A minibinder against a Halobacteriovoraceae methyltransferase domain

Our target is the methyltransferase small domain-containing protein of a Halobacteriovoraceae bacterium: MDYHQPRFYHFSEDSIWLSKKASELSPNACSVLDIGCGSGVVGIETLNRLKSPKELILLEPQVEFLEYIQNNLEFIKRNIEVEIVNQTLERFNPGRKYDLIVSNPPYFNPKESRPSRDINRLKCRTFENLNLFDFVQLAIGHLNPSGEFYFLARQENPDVKKILSELKGFKVIDQFKDVLLLNFVHE

We start from this 65-residue minibinder: MKIIIDLDVPSLSVTADYGDRTVTIRAADFPPDLTPAERIDILRASFSSPEVRAALDEAEREVAR

Modelled complex:
Amino acid sequence: MDYHQPRFYHFSEDSIWLSKKASELSPNACSVLDIGCGSGVVGIETLNRLKSPKELILLEPQVEFLEYIQNNLEFIKRNIEVEIVNQTLERFNPGRKYDLIVSNPPYFNPKESRPSRDINRLKCRTFENLNLFDFVQLAIGHLNPSGEFYFLARQENPDVKKILSELKGFKVIDQFKDVLLLNFVHE
Amino acid sequence: MKIIIDLDVPSLSVTADYGDRTVTIRAADFPPDLTPAERIDILRASFSSPEVRAALDEAEREVAR
């Protein structure tokens, strides 16, 4: 797939790997939320592999991605509802929950920092850093009781050990090089 | 294709119904004192589709009355 991507961002093999694992392990999910979706690759690839998906929600705080996401919707192979939400996870309040959440965002890797966001009233980020430990707690708040959350984290991220030791329902389910694939299910 | 424009703050949106797919773009956290024209400009900045842009242009003419 030749996805549309901004010059400063490219999806990785990690995104395809995540999408394959999430869809294989949660094949009956009807709703998919992609948190920090970038150009939308993880969400679209995941959705296309599900049995009977109904909707895809693409949450991306950076307005610079919206054009690329819209152009990439042509790669969706299903009759579904799509919602593109230009908002941060901290402020995302959709009034509903989701069956499957996927995430491979660069929030936790400073060398992948995005360009300036001095956009008037469309400012979609806070001045506070969101670490992985806080991120996963916010993410699971959007999950249906039987839903599943799949995300990537670097093995060396200190919050990975903290998540596994302090939070219930998280486990490592796969690894590719120095990247861990984790999931969460409600206990 | 049907296009629905929602200018109610704090959550502005445009929905395009292509028949086989419905696409909504949503932007939130706008103050209530934005004029309808300002709200349309925000949504216009988010879209690349010519049909959606044409619908926003028509909505702008309607709110200018």

The site is an exposed strand of the target, Glu81 to Asn86, with its flanking loops and the nearby helical residues Gln70, Leu73 and Arg91. The binder lays its third strand alongside, pairing backbone to backbone, while its Ser46 and Ser48 reach Gln70. Every structure and every verdict on binding here is computed, and none is measured. Each mutant is built from the best design so far, the incumbent, and compared with it. The residues we mutate are always the binder's.

We begin with Asp20 to Ser, in a loop where the aspartate grazes the target's Asn79 and Ile80. Against the starting design, the prediction comes out worse. The mutant cannot be placed confidently on the target, so we have no contacts to explain why. Asp20 stays.

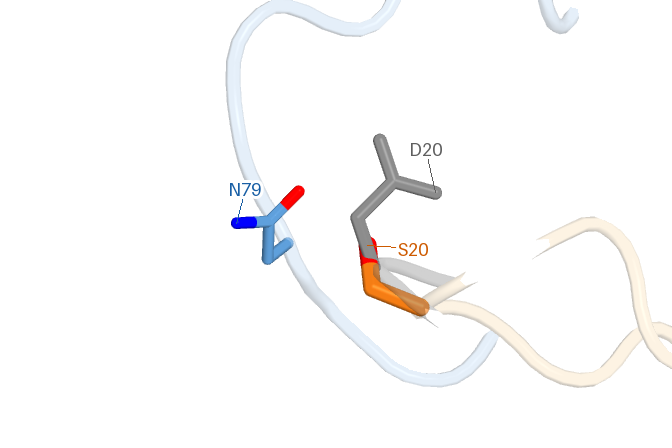
Asp20 to Ser beside the target's Asn79, with the old side chain in gray, the new one in orange and target residues in blue. In every panel, a dashed line is a polar contact in that particular model; the description keeps to bonds found in a majority of the models.

Next is Ala28 to Lys, at a loop position just brushing the target's Asn86 and Gln87. In this binder, the mutation has essentially no effect on predicted binding. The lysine skims Gln87, Asn93 and Pro94, apparently without finding a firm partner. We keep the alanine.

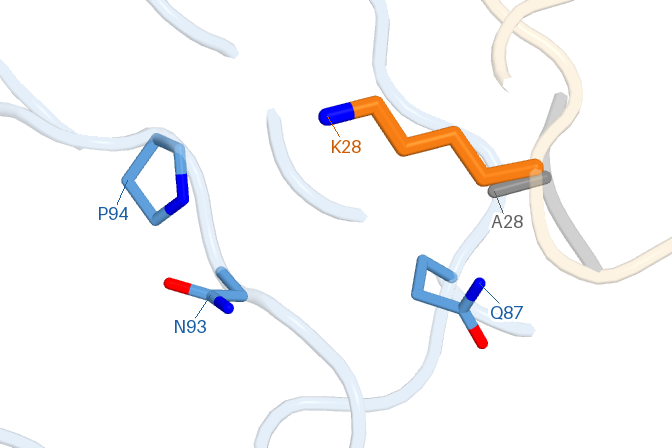
Ala28 to Lys, with the target's Gln87, Asn93 and Pro94.

Now we pair Thr22 to Lys with Ser46 to Ala. Thr22 makes backbone hydrogen bonds with the target's Ile80 and Val82, and Ser46, in the first helix, bonds through its backbone to Gln70. After these mutations, the binder is predicted to hold on more tightly than the incumbent does. Lys22 gives up the Ile80 bond but packs against Glu81, Ala46 keeps the Gln70 bond, and the binder's Arg21 gains a hydrogen bond to the backbone of Arg78. A positive side chain beside a glutamate plausibly helps, though we cannot divide the credit. Both mutations go forward.

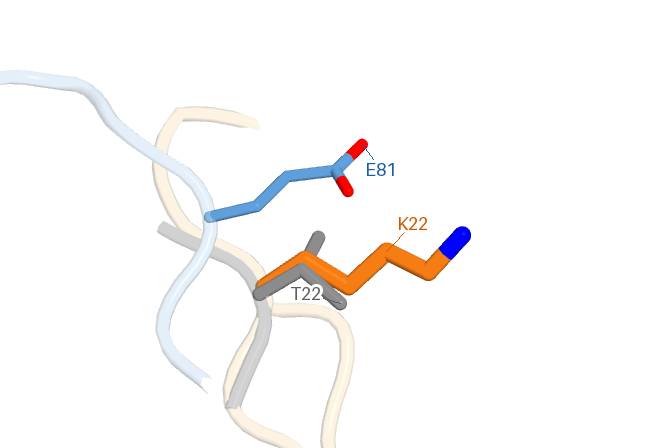
Thr22 to Lys, with the target's Glu81.

Consider Asp20 to Phe, back where the aspartate lightly touches Asn79 and Ile80. This tends to improve modelled binding. The phenylalanine touches those residues just as lightly, but the binder's Arg21 now packs on Val82. Since serine did poorly here, removing the charge is probably not enough, and the ring may help position the loop. Phe20 joins the incumbent.

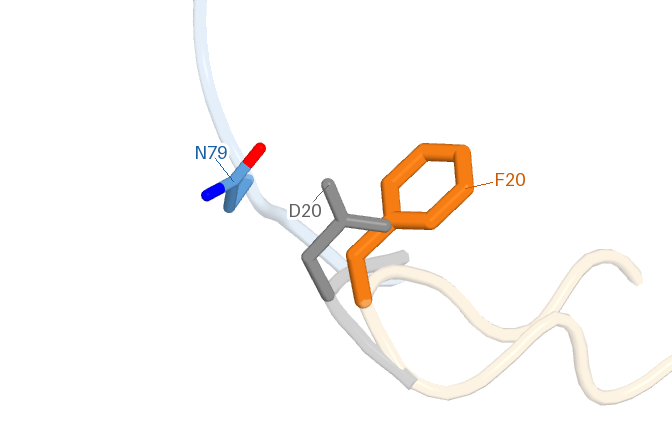
Asp20 to Phe, with the target's Asn79.

Then comes Phe47 to Trp, at a loop residue in slight contact with the target's Gln70. The prediction is far better than the incumbent's. Yet the tryptophan only grazes Gln70 too, so the contacts don't explain the gain. Perhaps the larger ring steadies the stretch that presents Ala46 and Ser48 to the target. We adopt Trp47, and the incumbent now carries Phe20, Lys22, Ala46 and Trp47.

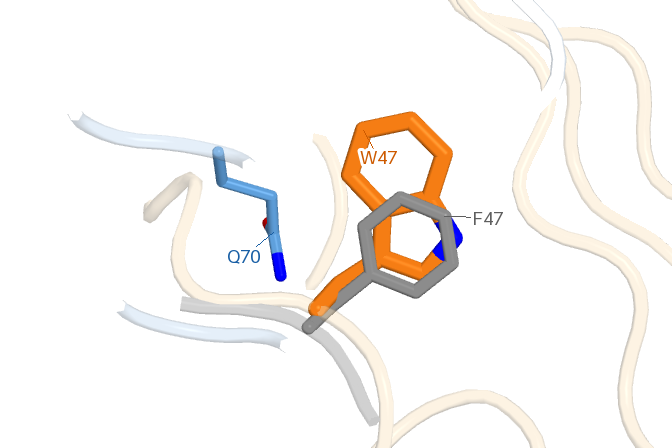
Phe47 to Trp, with the target's Gln70.

Take Thr24 to Ile. The threonine sits in the middle of the paired strand, bonding backbone to backbone with the target's Val82 and Ile84 and packing on Glu83. Introduced here, isoleucine impairs predicted binding, although all those contacts survive. Both residues suit a strand, so the difference may be that a small polar side chain is a better neighbor for glutamate than a greasy one. Thr24 stays.

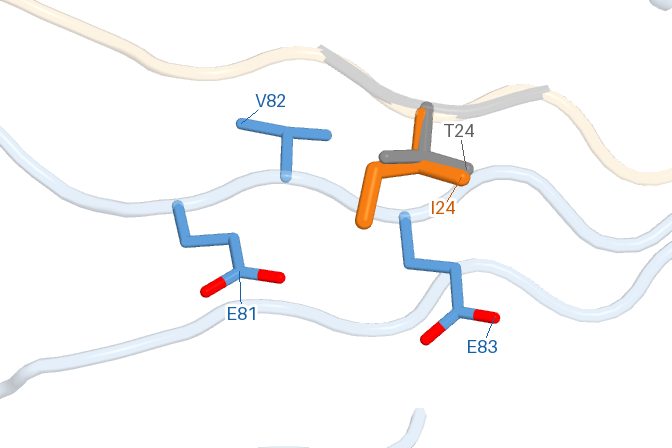
Thr24 to Ile, with the target's Glu81, Val82 and Glu83.

We also try Thr24 to Val together with Arg26 to Tyr. Next to the threonine's contacts, Arg26 forms a salt bridge with the target's Glu83, packs on Val85 and pairs with the backbone of Ile84 and Asn86. After both mutations, the expected grip is far looser than the incumbent's. The backbone pairing holds, and the binder's Ser48 even adds a bond to Gln70. But Val24 no longer packs on Glu83, and Tyr26 lies against Glu83 and Val85 with no charge to offer. Losing both polar partners of that glutamate is a likely cause, and we take neither mutation.

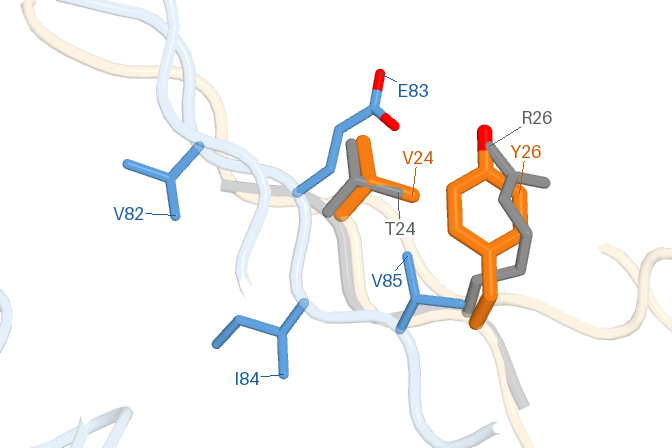
Arg26 to Tyr and Thr24 to Val, with the target's Val82, Glu83, Ile84 and Val85.

Consider Lys22 to Glu with Ser48 to Asn, where the lysine packs on the target's Glu81 and the serine's backbone bonds to Gln70. This pair greatly worsens modelled binding. Glu22 brings a negative charge close to Glu81, and Asn48 bonds to Asn71 in place of Gln70. Charge repulsion and the lost bond could each be responsible. The incumbent stands.

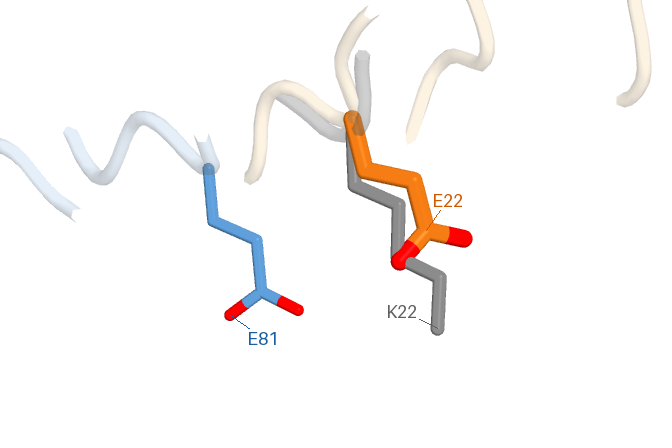
Lys22 to Glu, with the target's Glu81.

Now Phe30 to Leu, at a loop residue with no steady contact with the target. Compared with the incumbent, the prediction is far worse. Leucine makes no steady contact either, so the interface offers no direct explanation. The ring may support the binder's own fold, including the loop that carries Asp29. We retain Phe30.

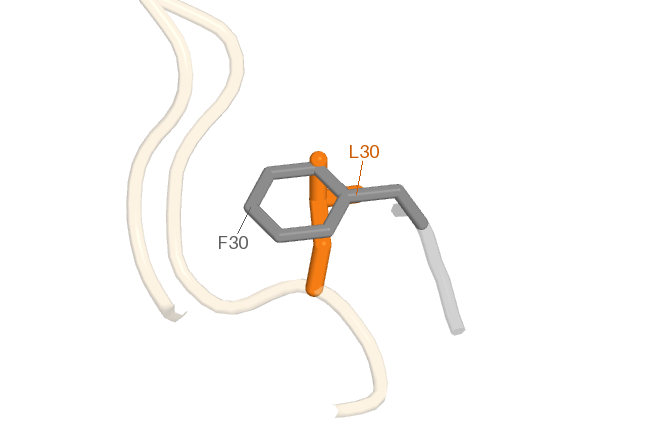
Phe30 to Leu, with no target residue close enough to be drawn.

Next we combine Arg21 to His with Ala28 to Val. Arg21 hydrogen bonds to the target's backbone at Leu73, Ile76 and Arg78 and packs on Ile76 and Val82, while Ala28 by now rests on Gln87. Together, these mutations severely impair predicted binding. Val28 still rests on Gln87, but His21 merely brushes Leu73, Arg78 and Ile80. Histidine seems too short to replace the arginine, though the valine may share the blame. Neither is kept.

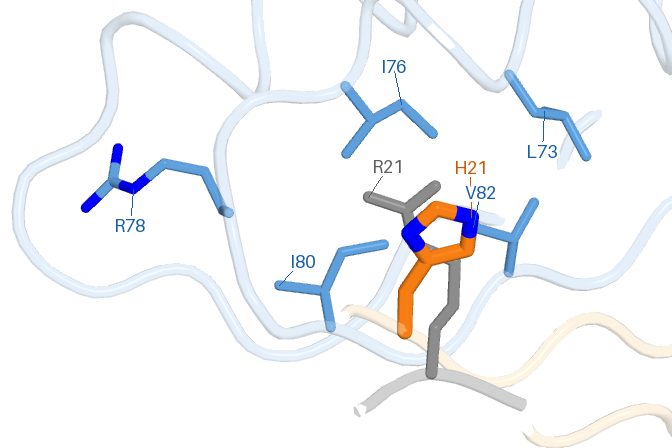
Arg21 to His, with the target's Leu73, Ile76, Arg78, Ile80 and Val82.

Another mutant has Arg21 to Asp and Ala46 to Leu, changing both that arginine and the alanine whose backbone bonds to Gln70. After these mutations, the binder is expected to hold on far more loosely than the incumbent, and no reliable bound arrangement emerges. Aspartate cannot donate hydrogen bonds to backbone carbonyls as arginine can, and leucine might crowd its surroundings, but without a structure these are guesses. We discard the pair.

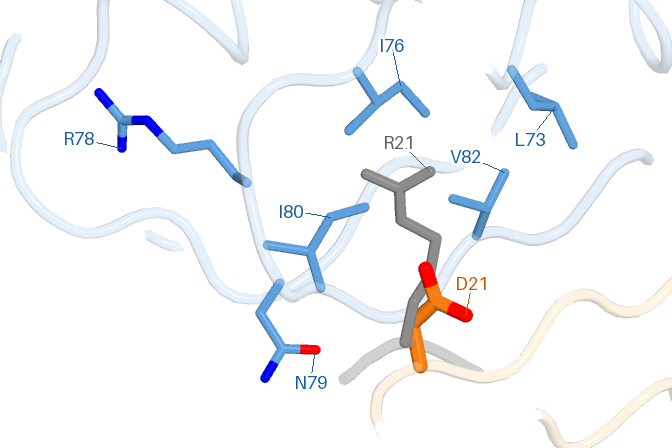
Arg21 to Asp, with the target's Leu73, Ile76, Arg78, Asn79, Ile80 and Val82.

Consider Arg21 to Lys on its own, which keeps a positive charge on the residue that reaches the backbone of Leu73, Ile76 and Arg78. It sharply worsens modelled binding. Lys21 loses those hydrogen bonds and only skims Leu73 and Ile80, and a new salt bridge from the binder's Lys22 to Glu81 does not compensate. We can infer that charge alone is insufficient: this site seems to need arginine's flat guanidinium group, which donates several hydrogen bonds at once. Arg21 stays.

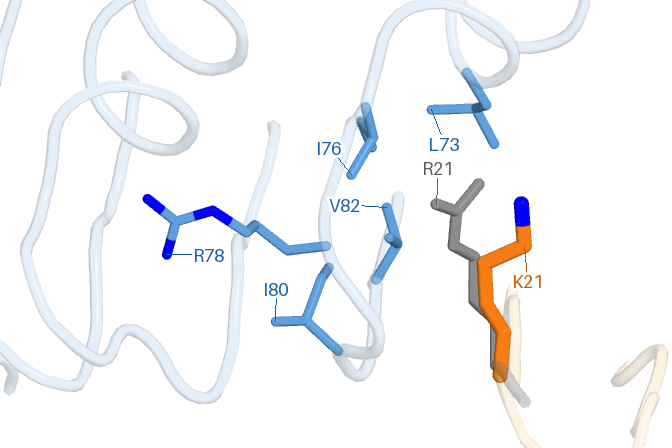
Arg21 to Lys, with the target's Leu73, Ile76, Arg78, Ile80 and Val82.

At the other end of the strand we try Asp29 to Glu, where the aspartate forms a salt bridge with the target's Arg91. The prediction is much worse than the incumbent's. Glutamate makes only glancing contact with Gln87 and Arg91, and the binder's Ser48 loses its backbone bond to Gln70. The extra carbon apparently puts the same charge in an unhelpful place. We keep Asp29.

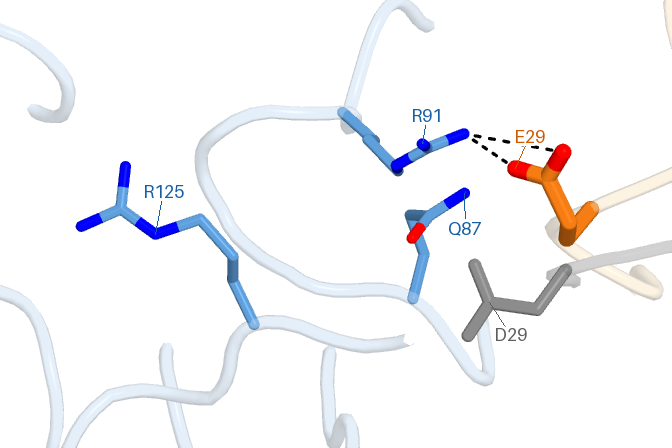
Asp29 to Glu, with the target's Gln87, Arg91 and Arg125.

Now take Ile25 to Trp with Asp29 to Thr. Ile25 packs on the target's Gln70 and Ile84, and Asp29 holds Arg91. In this binder, the pair badly impairs predicted binding. Trp25 lies against Leu66, Ile84 and Asn86, and Thr29 trades the salt bridge for a hydrogen bond to Gln87. Elsewhere in the binder, Val23 gains packing on Val82 and Trp47 on Gln70, but Arg21 leaves Val82 and Ser48 loses its Gln70 bond. The bulky ring may shift the interface, and the missing salt bridge probably costs something too. Neither goes forward.

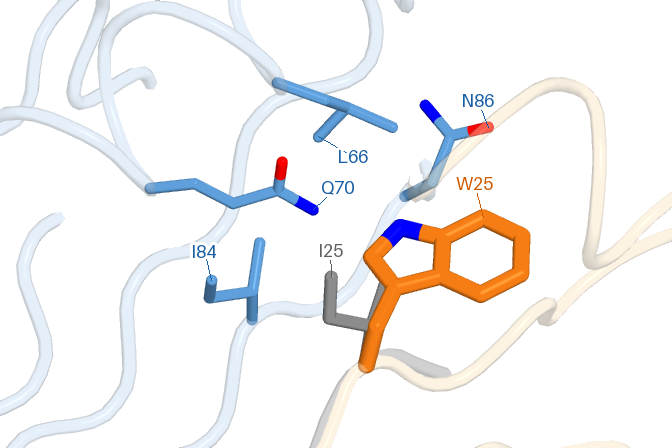
Ile25 to Trp, with the target's Leu66, Gln70, Ile84 and Asn86.

Then we have Lys22 to Thr with Val23 to Ile, strand neighbors that pack on the target's Glu81 and Leu73 respectively. After these mutations, the predicted hold is far weaker than the incumbent's. Thr22 keeps the backbone bond to Val82 but loses Glu81, while Ile23 still meets Leu73. That fits a preference for lysine at 22, although the larger isoleucine could also be at fault. The incumbent is unchanged.

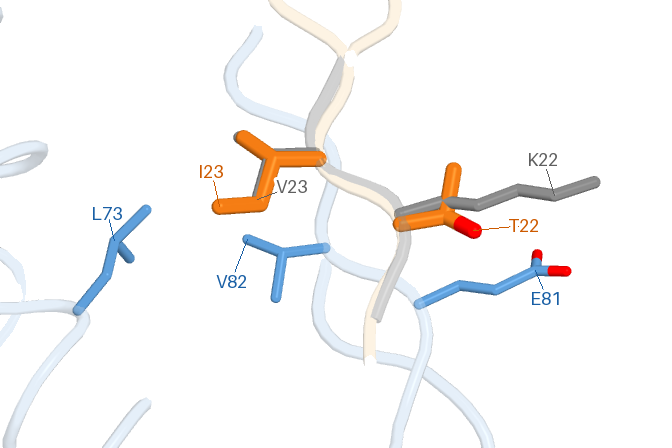
Lys22 to Thr and Val23 to Ile, with the target's Leu73, Glu81 and Val82.

Consider Ser49 to Glu, at a loop position on the fringe of the target's Gln70. This makes modelled binding much worse. The glutamate is just as marginal a contact, so the reason is unclear. Added negative charge may be unwelcome near this acidic surface, or the serine may shape its loop. Ser49 stays.

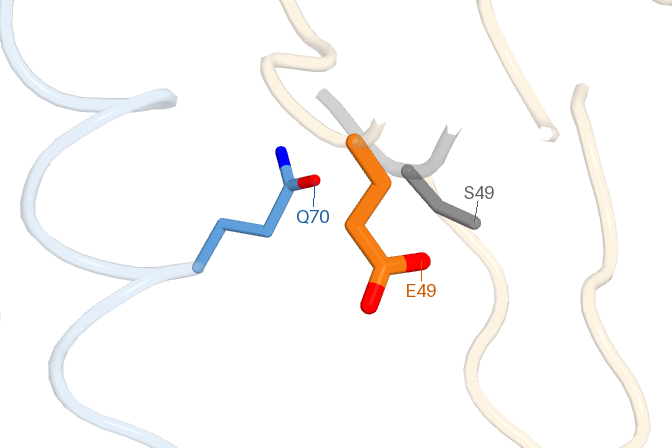
Ser49 to Glu, with the target's Gln70.

The best design overall therefore carries Asp20 to Phe, Thr22 to Lys, Ser46 to Ala and Phe47 to Trp. Its interface is modelled with confidence, and it is predicted to bind far better than the starting design. Here is its sequence: MKIIIDLDVPSLSVTADYGFRKVTIRAADFPPDLTPAERIDILRAAWSSPEVRAALDEAEREVAR

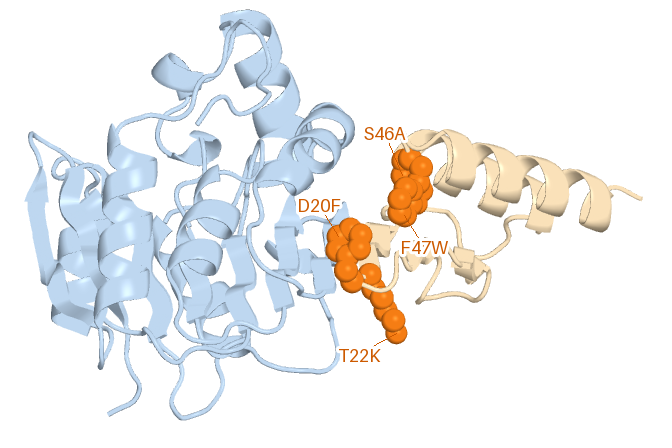
The whole final complex, with the target in pale blue, the binder in pale orange and the side chains that differ from the start as orange spheres.

So what does this target want? The predictions favor a binder strand paired with the target's Val82, Ile84 and Asn86 and anchored at both ends, by the binder's Arg21 against the backbone of Leu73, Ile76 and Arg78, and by its Asp29 against Arg91. Facing the target's Glu81 and Glu83, they favor positive or polar side chains: Lys22, Thr24 and Arg26. On the strand's other face, the modest hydrophobic Val23 and Ile25 cover the target's Leu73, Gln70 and Ile84, while the backbone of the binder's Ala46 and Ser48 holds Gln70. Aromatic rings are favored at binder positions 20, 30 and 47, especially tryptophan at 47, despite little direct contact.

The predictions argue against even conservative swaps at Arg21, Asp29 and Phe30, against serine at 20, a greasy side chain at 24 and glutamate at 49. Glutamate at 22, tyrosine at 26 and tryptophan at 25 also look unpromising, though each appears only alongside another mutation.